# Side-chain swaps in a nanobody against ferrous iron transport protein A

The nanobody studied here covers a surface of ferrous iron transport protein A, from a Saprospiraceae bacterium, made up of the C-terminal strand, a neighbouring strand, and adjoining loop and helix residues. Nothing is measured in the laboratory: structures and outcomes alike are computed.

Target sequence: MSIELNRPYIILTIRDHELAARMVALGICPGTEFRMVRSHKYMSTYIIEVQGRQFALRREELDQIMFQ

Starting nanobody: QVQLQESGGGLVQPGGSLRLSCAASGFTVRTAVMGWFRQAPGKEREFVAASLSSAGVTNYADSVKGRFTISTDNAKNTVYLQMNSLNSGDTAVYYCAANRGKPVNVREASGYDYWGQGTQVTVSS

Co-folded model of the target and the binder:
């Protein structure tokens, strides 16, 4: 499964409940749009943008996002 | 080791109903993203519905919203697709699919790692 750079997606849910709470506090929540700005798959670092703000995610965190 | 087996397809008249089942083994459906896709002859496989039972989340293609319902029976490790008000545009092979822990665009087939063999649904005039 690949996420295309700069393509908008809609977050449906975040699978892990504790992570979901932390991400919601940062503005990464169900129903909001996100897009992948940068992907360093070999370094396991992924930069997403949500509502104009950028967030660095590890692969384990990215894996928790269910989107459309 | 992971297996998905669809059943319940068949021939139905327009306006009729069918219930598809997807029995899963080798993983627990409650915490997986489960999807239904369909493929008509000469067309690409298209998204129908998806769910994550543990989060109570469902998602439907616009063409089936209000007519189809995805659900789960966690005790039987089985996902269902209740299809009502069927029309000729619903004729296709229906596939069950699963994603167990990777990021997933639920509407894209590439987001699912495991697939069943499919069950034929034919809506005839």
């Amino acid at each position: 499964m690949s996420i295309e750079l700069n393509r908008p997606y809609i977050i449906l849910t975040i699978r892990d409940h504790e992570l979901a709470a932390r991400m919601v506090a940062l503005g990464i929540c169900p129903g909001t749009e996100f897009r992948m700005v940068r992907s360093h798959k070999y370094m396991s670092t992924y930069i997403i943008e949500v509502q104009g703000r950028q967030f660095a995610l590890r692969r384990e965190e990215l894996d928790q996002i269910m989107f459309q | 080791q992971v297996q998905l087996q669809e059943s319940g397809g068949g021939l139905v008249q327009p306006g009729g109903s069918l219930r598809l089942s997807c029995a899963a083994s080798g993983f627990t459906v409650r915490t997986a993203v489960m999807g239904w896709f369909r493929q008509a002859p000469g067309k690409e496989r298209e998204f129908v519905a998806a769910s994550l039972s543990s989060a109570g989340v469902t998602n439907y293609a616009d063409s089936v919203k209000g007519r189809f319902t995805i659900s789960t029976d966690n005790a039987k490790n089985t996902v269902y697709l209740q299809m009502n008000s069927l029309n000729s545009g619903d004729t296709a092979v229906y596939y069950c699919a699963a994603n167990r822990g990777k990021p997933v665009n639920v509407r894209e087939a590439s987001g699912y790692d495991y697939w069943g063999q499919g069950t034929q649904v034919t809506v005839s005039s």

Numbering is sequential along each chain and follows no antibody scheme. Swaps always concern the binder, and each mutant is built from and compared with the reference, the best design up to that point.

## Val104Ala

Val104, in CDR3, pairs its backbone with the target's Ile65 and Phe67 and rests its side chain on Met66. Alanine here is predicted to be deleterious, and the mutant cannot be placed reliably on the target. Losing the branched side chain probably removes both packing and a preference for strand geometry.

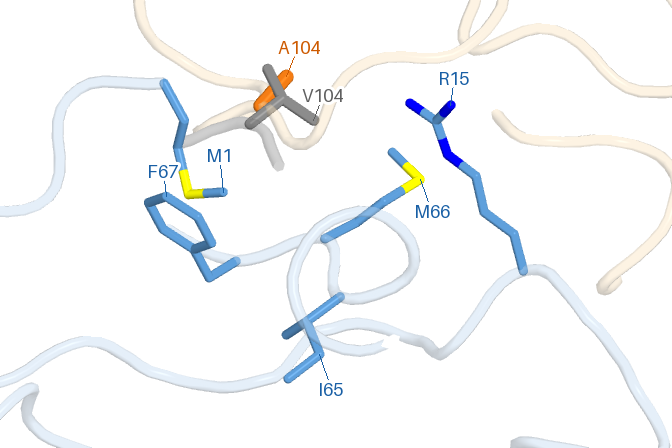
Val104Ala near the target's Ile65, Met66 and Phe67, with the old side chain gray, the new one orange and target residues blue. Each close-up shows one of several predicted models, with close polar atoms joined by dashes; the description keeps to bonds found in a majority of the models.

## Val104Gly

Glycine removes the side chain that the same valine lays on the target's Met66. The predicted loss is large, and the binding mode becomes uncertain. Glycine can still make backbone hydrogen bonds, so its flexibility and lack of packing are the likely causes.

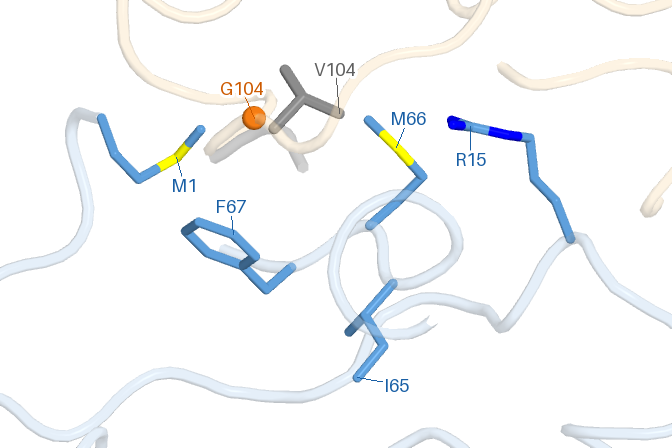
Val104Gly beside the target's Ile65, Met66 and Phe67.

## Lys102Asp

Lys102, in CDR3, hydrogen-bonds through its backbone to the target's Arg15. With aspartate, predicted binding is reduced and no dependable arrangement emerges. A backbone contact does not explain this, but the new negative charge may be repelled by the target's nearby Asp63.

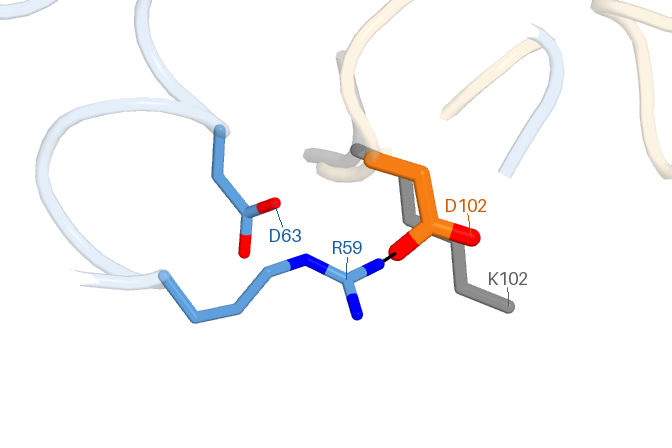
Lys102Asp with the target's Arg59 and Asp63.

## Val106Leu

Val106, in CDR3, lies against the target's Leu12 and Met66 and pairs its backbone with Phe67. Leucine brings a large predicted loss, leaving the complex poorly defined. Both residues are hydrophobic, so shape probably matters: leucine reaches further and branches later than valine.

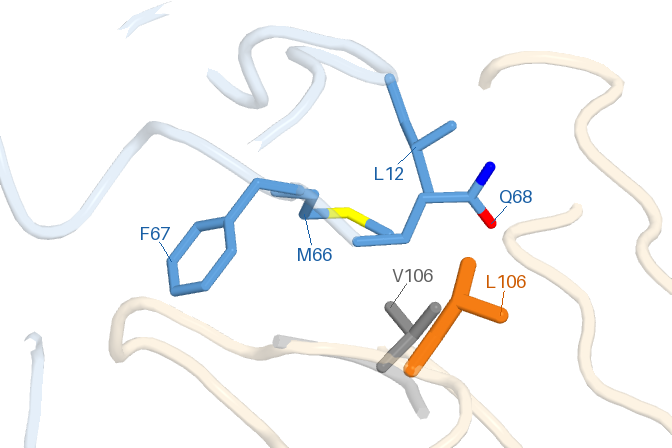
Val106Leu among the target's Leu12, Met66, Phe67 and Gln68.

## Leu52Phe

Leu52, in CDR2, contacts the target's Met66. Phenylalanine is predicted to be beneficial, and this mutant becomes the reference. The ring keeps Met66 and also reaches Thr13 and Arg15, although the binder's Val104 loses its backbone bond to Ile65. A broad aromatic face seems to cover this surface better than leucine does.

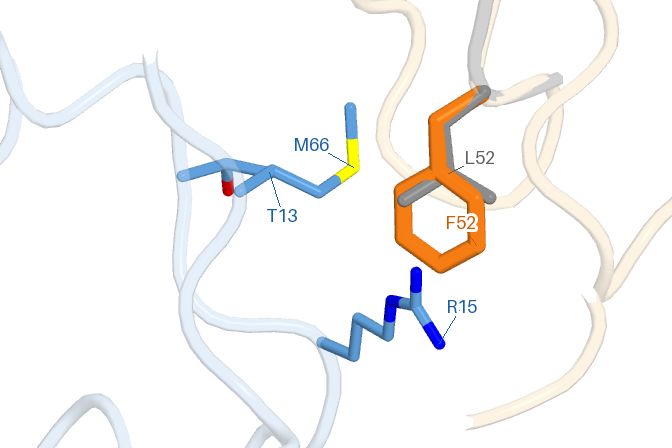
Leu52Phe with the target's Thr13, Arg15 and Met66.

## Phe52Ile/Val57Ile/Asn59Thr

In CDR2, Phe52 spans the target's Thr13, Arg15 and Met66, Val57 touches Thr13, and Asn59 hydrogen-bonds to Gln68. Swapping all three gives a predicted loss. Ile52 retains only Met66, Ile57 shifts to Leu12, and Thr59 preserves the Gln68 bond. Losing the ring's reach is a plausible cause, though the swaps cannot be separated.

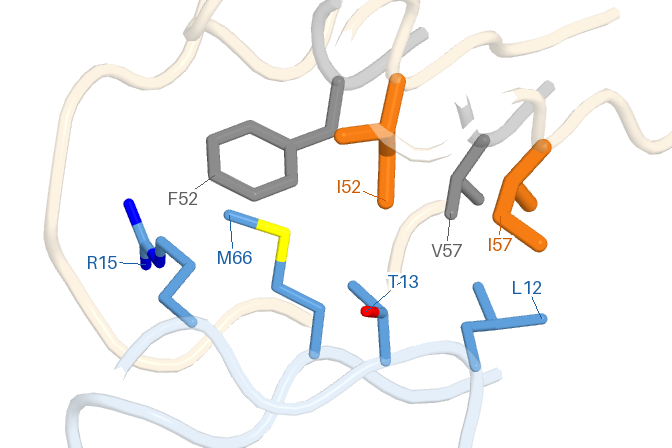
Phe52Ile and Val57Ile near the target's Leu12, Thr13, Arg15 and Met66.

## Val33Met/Lys102His/Arg107Leu

Val33, in CDR1, sits on the target's Met66, while in CDR3 the Lys102 backbone bonds to Arg15 and Arg107 leans on Gln68. Predicted binding is sharply reduced, with no trustworthy placement. The longer methionine might crowd Met66, or leucine might suit the polar Gln68 poorly, but no single swap can be blamed.

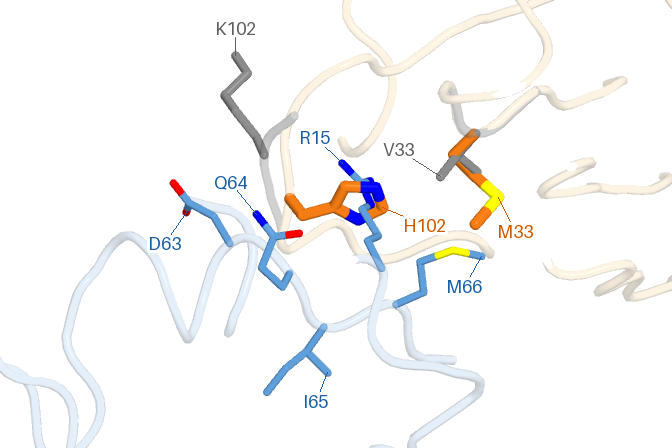
Lys102His and Val33Met, overlaid on the earlier design's pose, near the target's Arg15, Asp63 and Met66.

## Val33Asp/Val57Phe/Asn105Thr

Val33 and Val57 meet the target's Met66 and Thr13 respectively, and Asn105, in CDR3, lies along Phe67 and Gln68. The combination is predicted to be strongly deleterious, and its position on the target is unresolved. A carboxylate against hydrophobic Met66 is one suspect, although the other swaps may contribute.

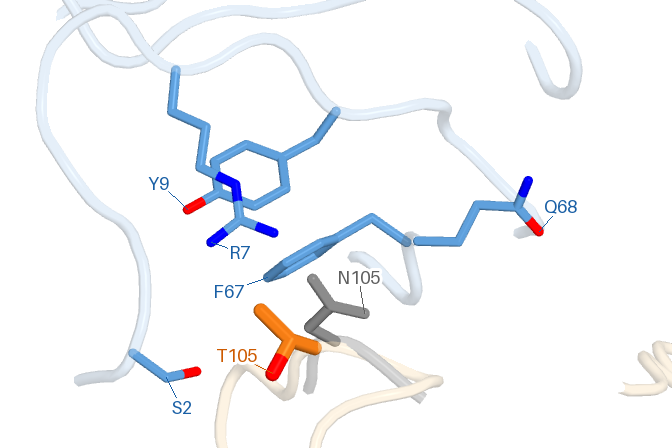
Asn105Thr, overlaid on the earlier design's pose, with the target's Arg7, Tyr9, Phe67 and Gln68.

## Pro103Tyr

Pro103, in CDR3, touches the target's helical Leu62 and Asp63. Tyrosine yields a predicted gain and is carried forward into the reference. It keeps those contacts, adds Ile3, Arg59 and Phe67, and hydrogen-bonds to the backbone of Met1. Its own backbone now bonds to Asp63, and the binder's Val104 recovers its bond to Ile65. The benefit probably has two sources: a ring that fills space between the target's helix and N-terminus, and a backbone NH that proline lacks.

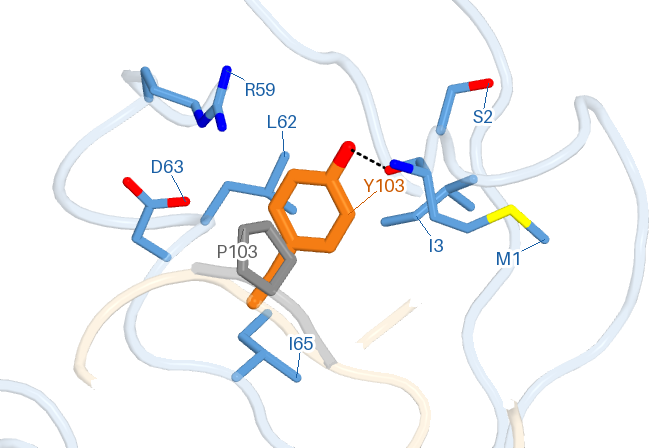
Pro103Tyr among the target's Met1, Ile3, Arg59, Leu62 and Asp63.

## Val104Tyr

Tyrosine next replaces Val104, which sits on the target's Met66 and pairs with Ile65 and Phe67. Predicted binding is greatly reduced, and no convincing complex forms. Given the alanine and glycine results, this site appears to need a closely matched size, and a ring may push the paired backbones apart.

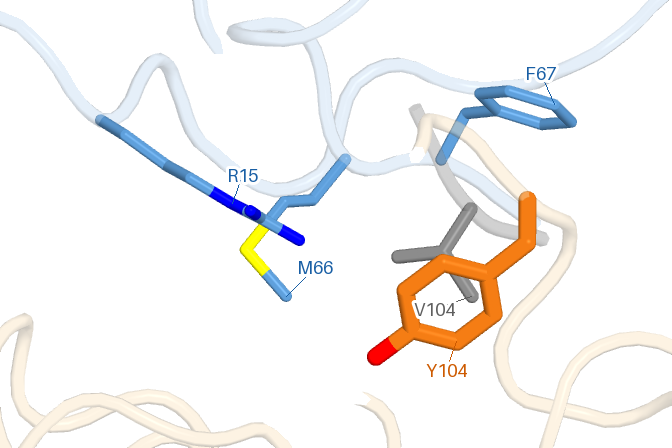
Val104Tyr beside the target's Arg15, Met66 and Phe67.

## Val57His/Arg100Gln/Val104Asp

Val57 contacts the target's Thr13, Arg100 in CDR3 grazes Arg15, and Val104 lies along Ile65, Met66 and Phe67. A large predicted loss follows, without a reliable model of the interface. Aspartate at 104 would put a charge against Met66 at an already sensitive position, but its effect is not isolated.

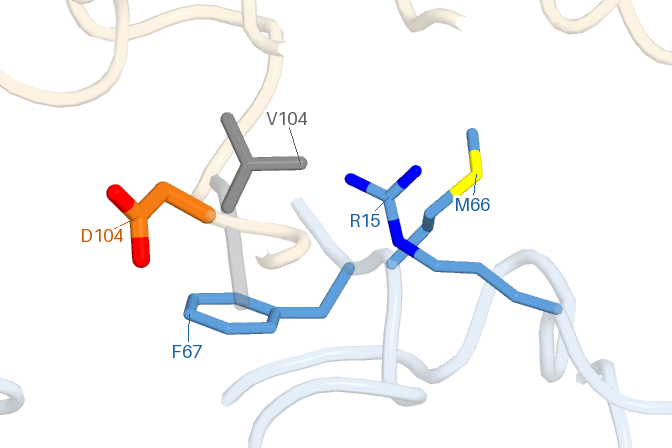
Val104Asp, overlaid on the earlier design's pose, near the target's Arg15, Met66 and Phe67.

## Ala55Lys/Gly101Trp/Lys102His

Ala55, in CDR2, only brushes the target's Thr13, as Gly101 in CDR3 does Arg15 and Asp63, while the Lys102 backbone bonds to Arg15. Predicted binding is improved, and all three swaps enter the reference.

Lys55 hydrogen-bonds to the backbone of Ile14 and lies along Arg15. His102 keeps the Arg15 bond and adds contact with Asp63, whereas Trp101 remains marginal despite its size. The longer reach at 55 and the added contact at 102 could both help, but the credit belongs to the set. Histidine at 102, also present in an earlier deleterious combination, is evidently acceptable in this one.

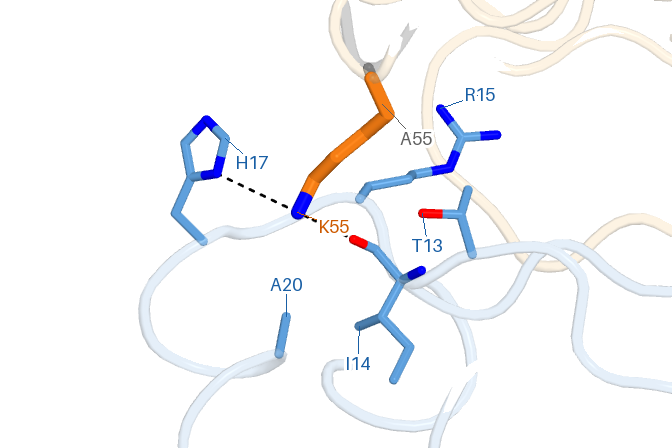
Ala55Lys near the target's Thr13, Ile14, Arg15 and His17.

## Tyr103Pro

This swap restores proline where Tyr103 contacts the target's Ile3, Arg59, Leu62, Asp63 and Phe67 and bonds through its backbone to Asp63. The result is a large predicted loss. Proline retains Ile3, Leu62 and Asp63 but gives up the rest, including the hydrogen bonding. The binder's His102 also leaves Asp63, and Val106 leaves Met66, suggesting that tyrosine helps seat the whole loop.

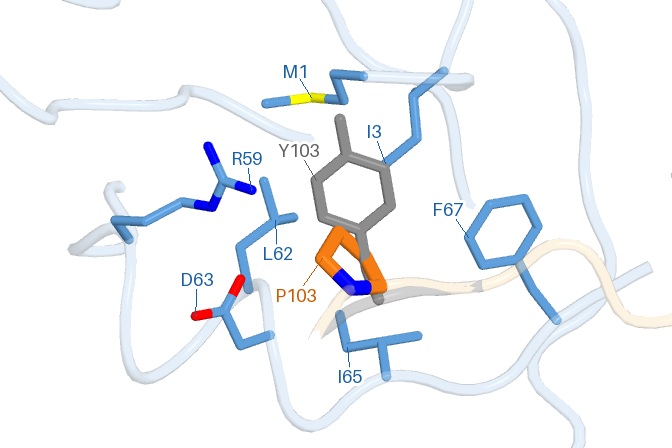
Tyr103Pro with the target's Ile3, Arg59, Leu62, Asp63 and Phe67.

## Asn105Gly

Asn105 rests against the target's Phe67 and Gln68, between the binder's two backbone-paired valines. Glycine is predicted to be strongly deleterious. It keeps only a glancing contact with Phe67, and the binder's His102 loses its packing on Asp63. A side chain here probably both covers the target and restrains the loop.

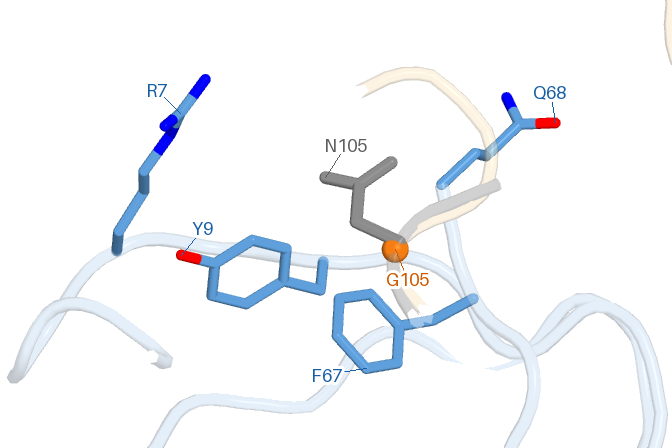
Asn105Gly near the target's Tyr9, Phe67 and Gln68.

## Lys55Arg/Arg100Tyr/Asn105Arg

Lys55 bonds to the target's Ile14 backbone and touches Arg15, the Arg100 backbone now bonds to Arg15, and Asn105 covers Phe67 and Gln68. Together the swaps are predicted to be neutral, so the reference stands.

Arg55 keeps the Ile14 bond and adds one to His17, while Tyr100 scarcely reaches Arg15. Arg105 contacts Met1, Tyr9 and Phe67 but brings its positive charge close to Arg7. Elsewhere, the binder's Glu108 loses its salt bridge to Arg7, while Asn99 gains a backbone bond to Arg15 and Arg107 a hydrogen bond to Gln68. These changes may roughly cancel.

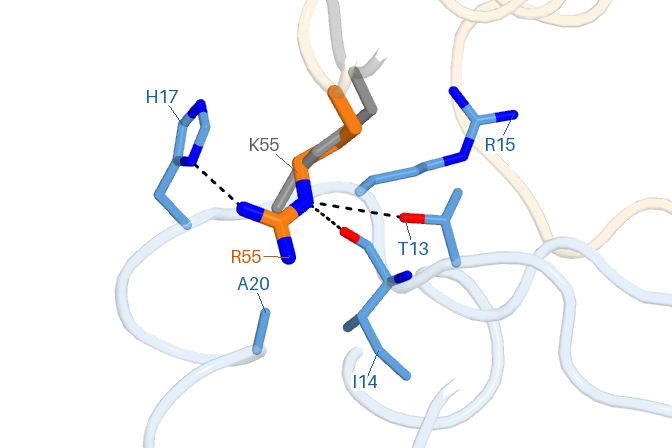
Lys55Arg beside the target's Ile14, Arg15 and His17.

## Arg100Gln/Tyr103His/Arg107Leu

Arg100 bonds through its backbone to the target's Arg15, Tyr103 fills the site around Ile3, Leu62 and Phe67, and Arg107 now just skims Gln68. Predicted binding is much reduced, and the nanobody's placement is doubtful. The smaller, more polar histidine may fill the tyrosine site poorly. However, both other swaps also occur in earlier deleterious mutants, so the cause remains open.

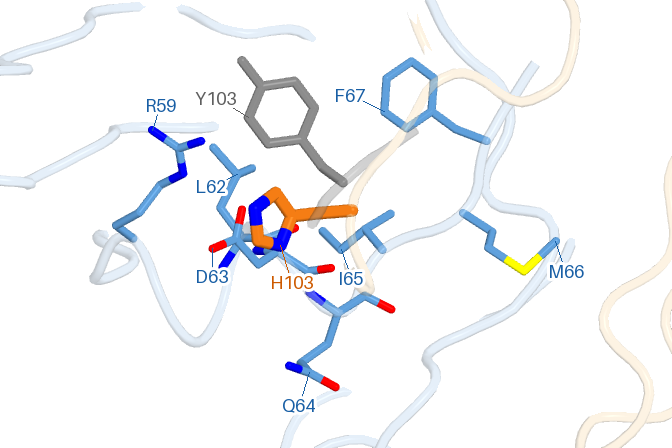
Tyr103His, overlaid on the earlier design's pose, near the target's Arg59, Leu62, Asp63 and Phe67.

## Asn105Asp

Aspartate keeps the shape of Asn105, which lies on the target's Phe67 and Gln68, but exchanges its amide for a carboxylate. The predicted loss is large, with no well-defined complex. Since arginine is accommodated in a combined mutant, the difficulty may be negative charge specifically, placed against an aromatic ring and near the end of the target chain.

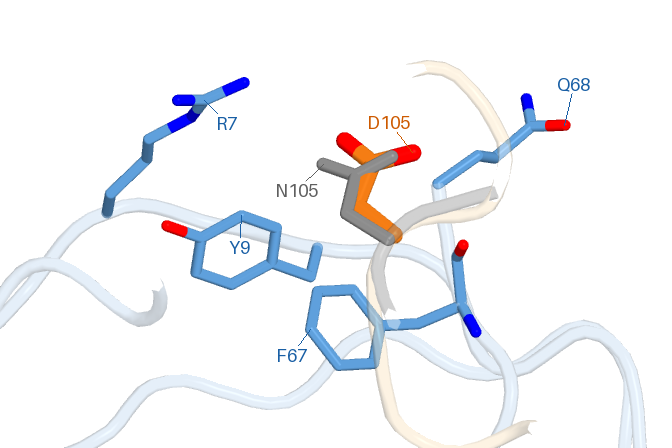
Asn105Asp with the target's Arg7, Tyr9, Phe67 and Gln68.

## Tyr103Glu

Glutamate replaces the ring that contacts the target's Ile3, Arg59, Leu62, Asp63 and Phe67. This is predicted to be highly deleterious, and the interface cannot be modelled with confidence. Glutamate has the backbone NH that proline lacks, so that group alone seems insufficient. A carboxylate probably suits the hydrophobic neighbours and acidic Asp63 poorly.

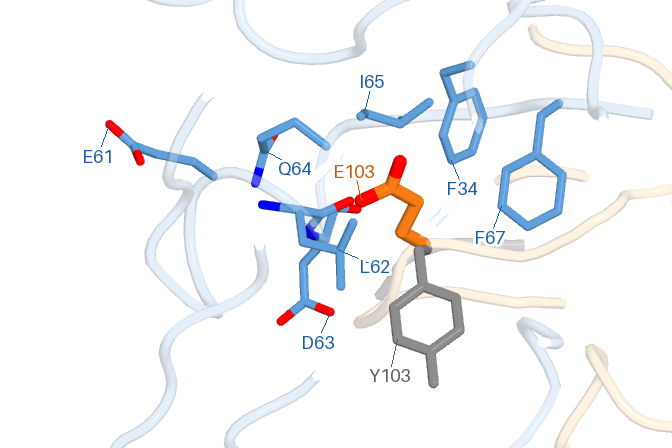
Tyr103Glu near the target's Glu61, Leu62, Asp63 and Phe67.

## Phe52Leu/Asn105Leu/Ser110Asp

Phe52 now rests on the target's Arg15 and Met66, Asn105 contacts Phe67 and Gln68, and Ser110, in CDR3, lightly touches Ser2. Predicted binding is greatly reduced, and no credible binding mode emerges. Leucine at 52 undoes an earlier predicted gain and probably contributes, but the shares of the other swaps are unknown.

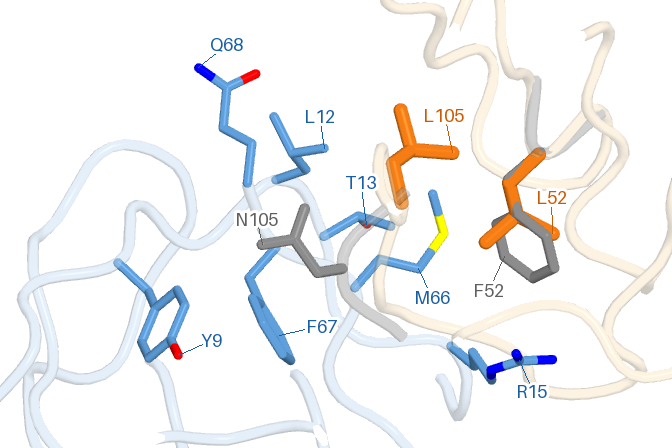
Asn105Leu and Phe52Leu, overlaid on the earlier design's pose, with the target's Arg15, Met66, Phe67 and Gln68.

## The resulting design

The best design overall carries Leu52Phe/Ala55Lys/Gly101Trp/Lys102His/Pro103Tyr. Its predicted binding is greatly improved over the start, and its interface is modelled with confidence.

Final nanobody: QVQLQESGGGLVQPGGSLRLSCAASGFTVRTAVMGWFRQAPGKEREFVAASFSSKGVTNYADSVKGRFTISTDNAKNTVYLQMNSLNSGDTAVYYCAANRWHYVNVREASGYDYWGQGTQVTVSS

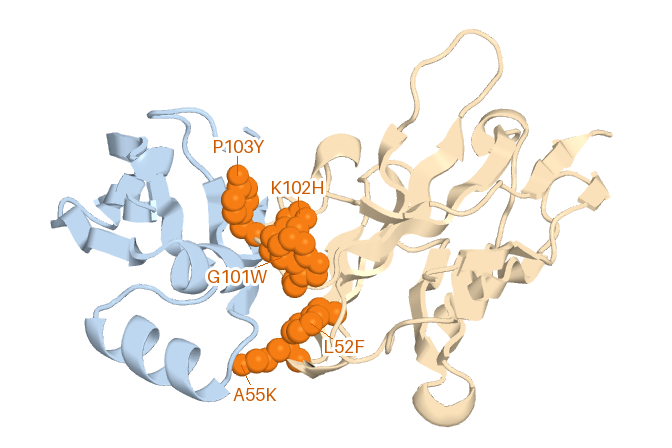
The whole final complex, with the target pale blue, the binder pale orange and side chains that differ from the start as orange spheres.

## What this target wants from a binder

The predictions favor a CDR3 that pairs its backbone with the target from Asp63 to Phe67, with binder positions 103 to 106 carrying the interface. They prefer tyrosine at 103, reaching Ile3, Leu62 and Phe67, and compact, branched valines at 104 and 106 against Met66. At 105 they favor asparagine, with arginine tolerated in one combination.

Around this core, they favor an aromatic ring at binder position 52, over the target's Arg15 and Met66. A long basic side chain at 55 that reaches the Ile14 backbone, tryptophan at 101 and histidine at 102 are supported only in combination. The binder's Val33, Val57 and Asn59 supply further contacts, but none is tested alone.

The predictions argue against shrinking or enlarging Val104, lengthening Val106, placing proline at 103, and putting glycine at 104 or 105. They also disfavor acidic side chains from 102 to 105, even though the target's Arg7, Arg15 and Arg59 lie close to that stretch.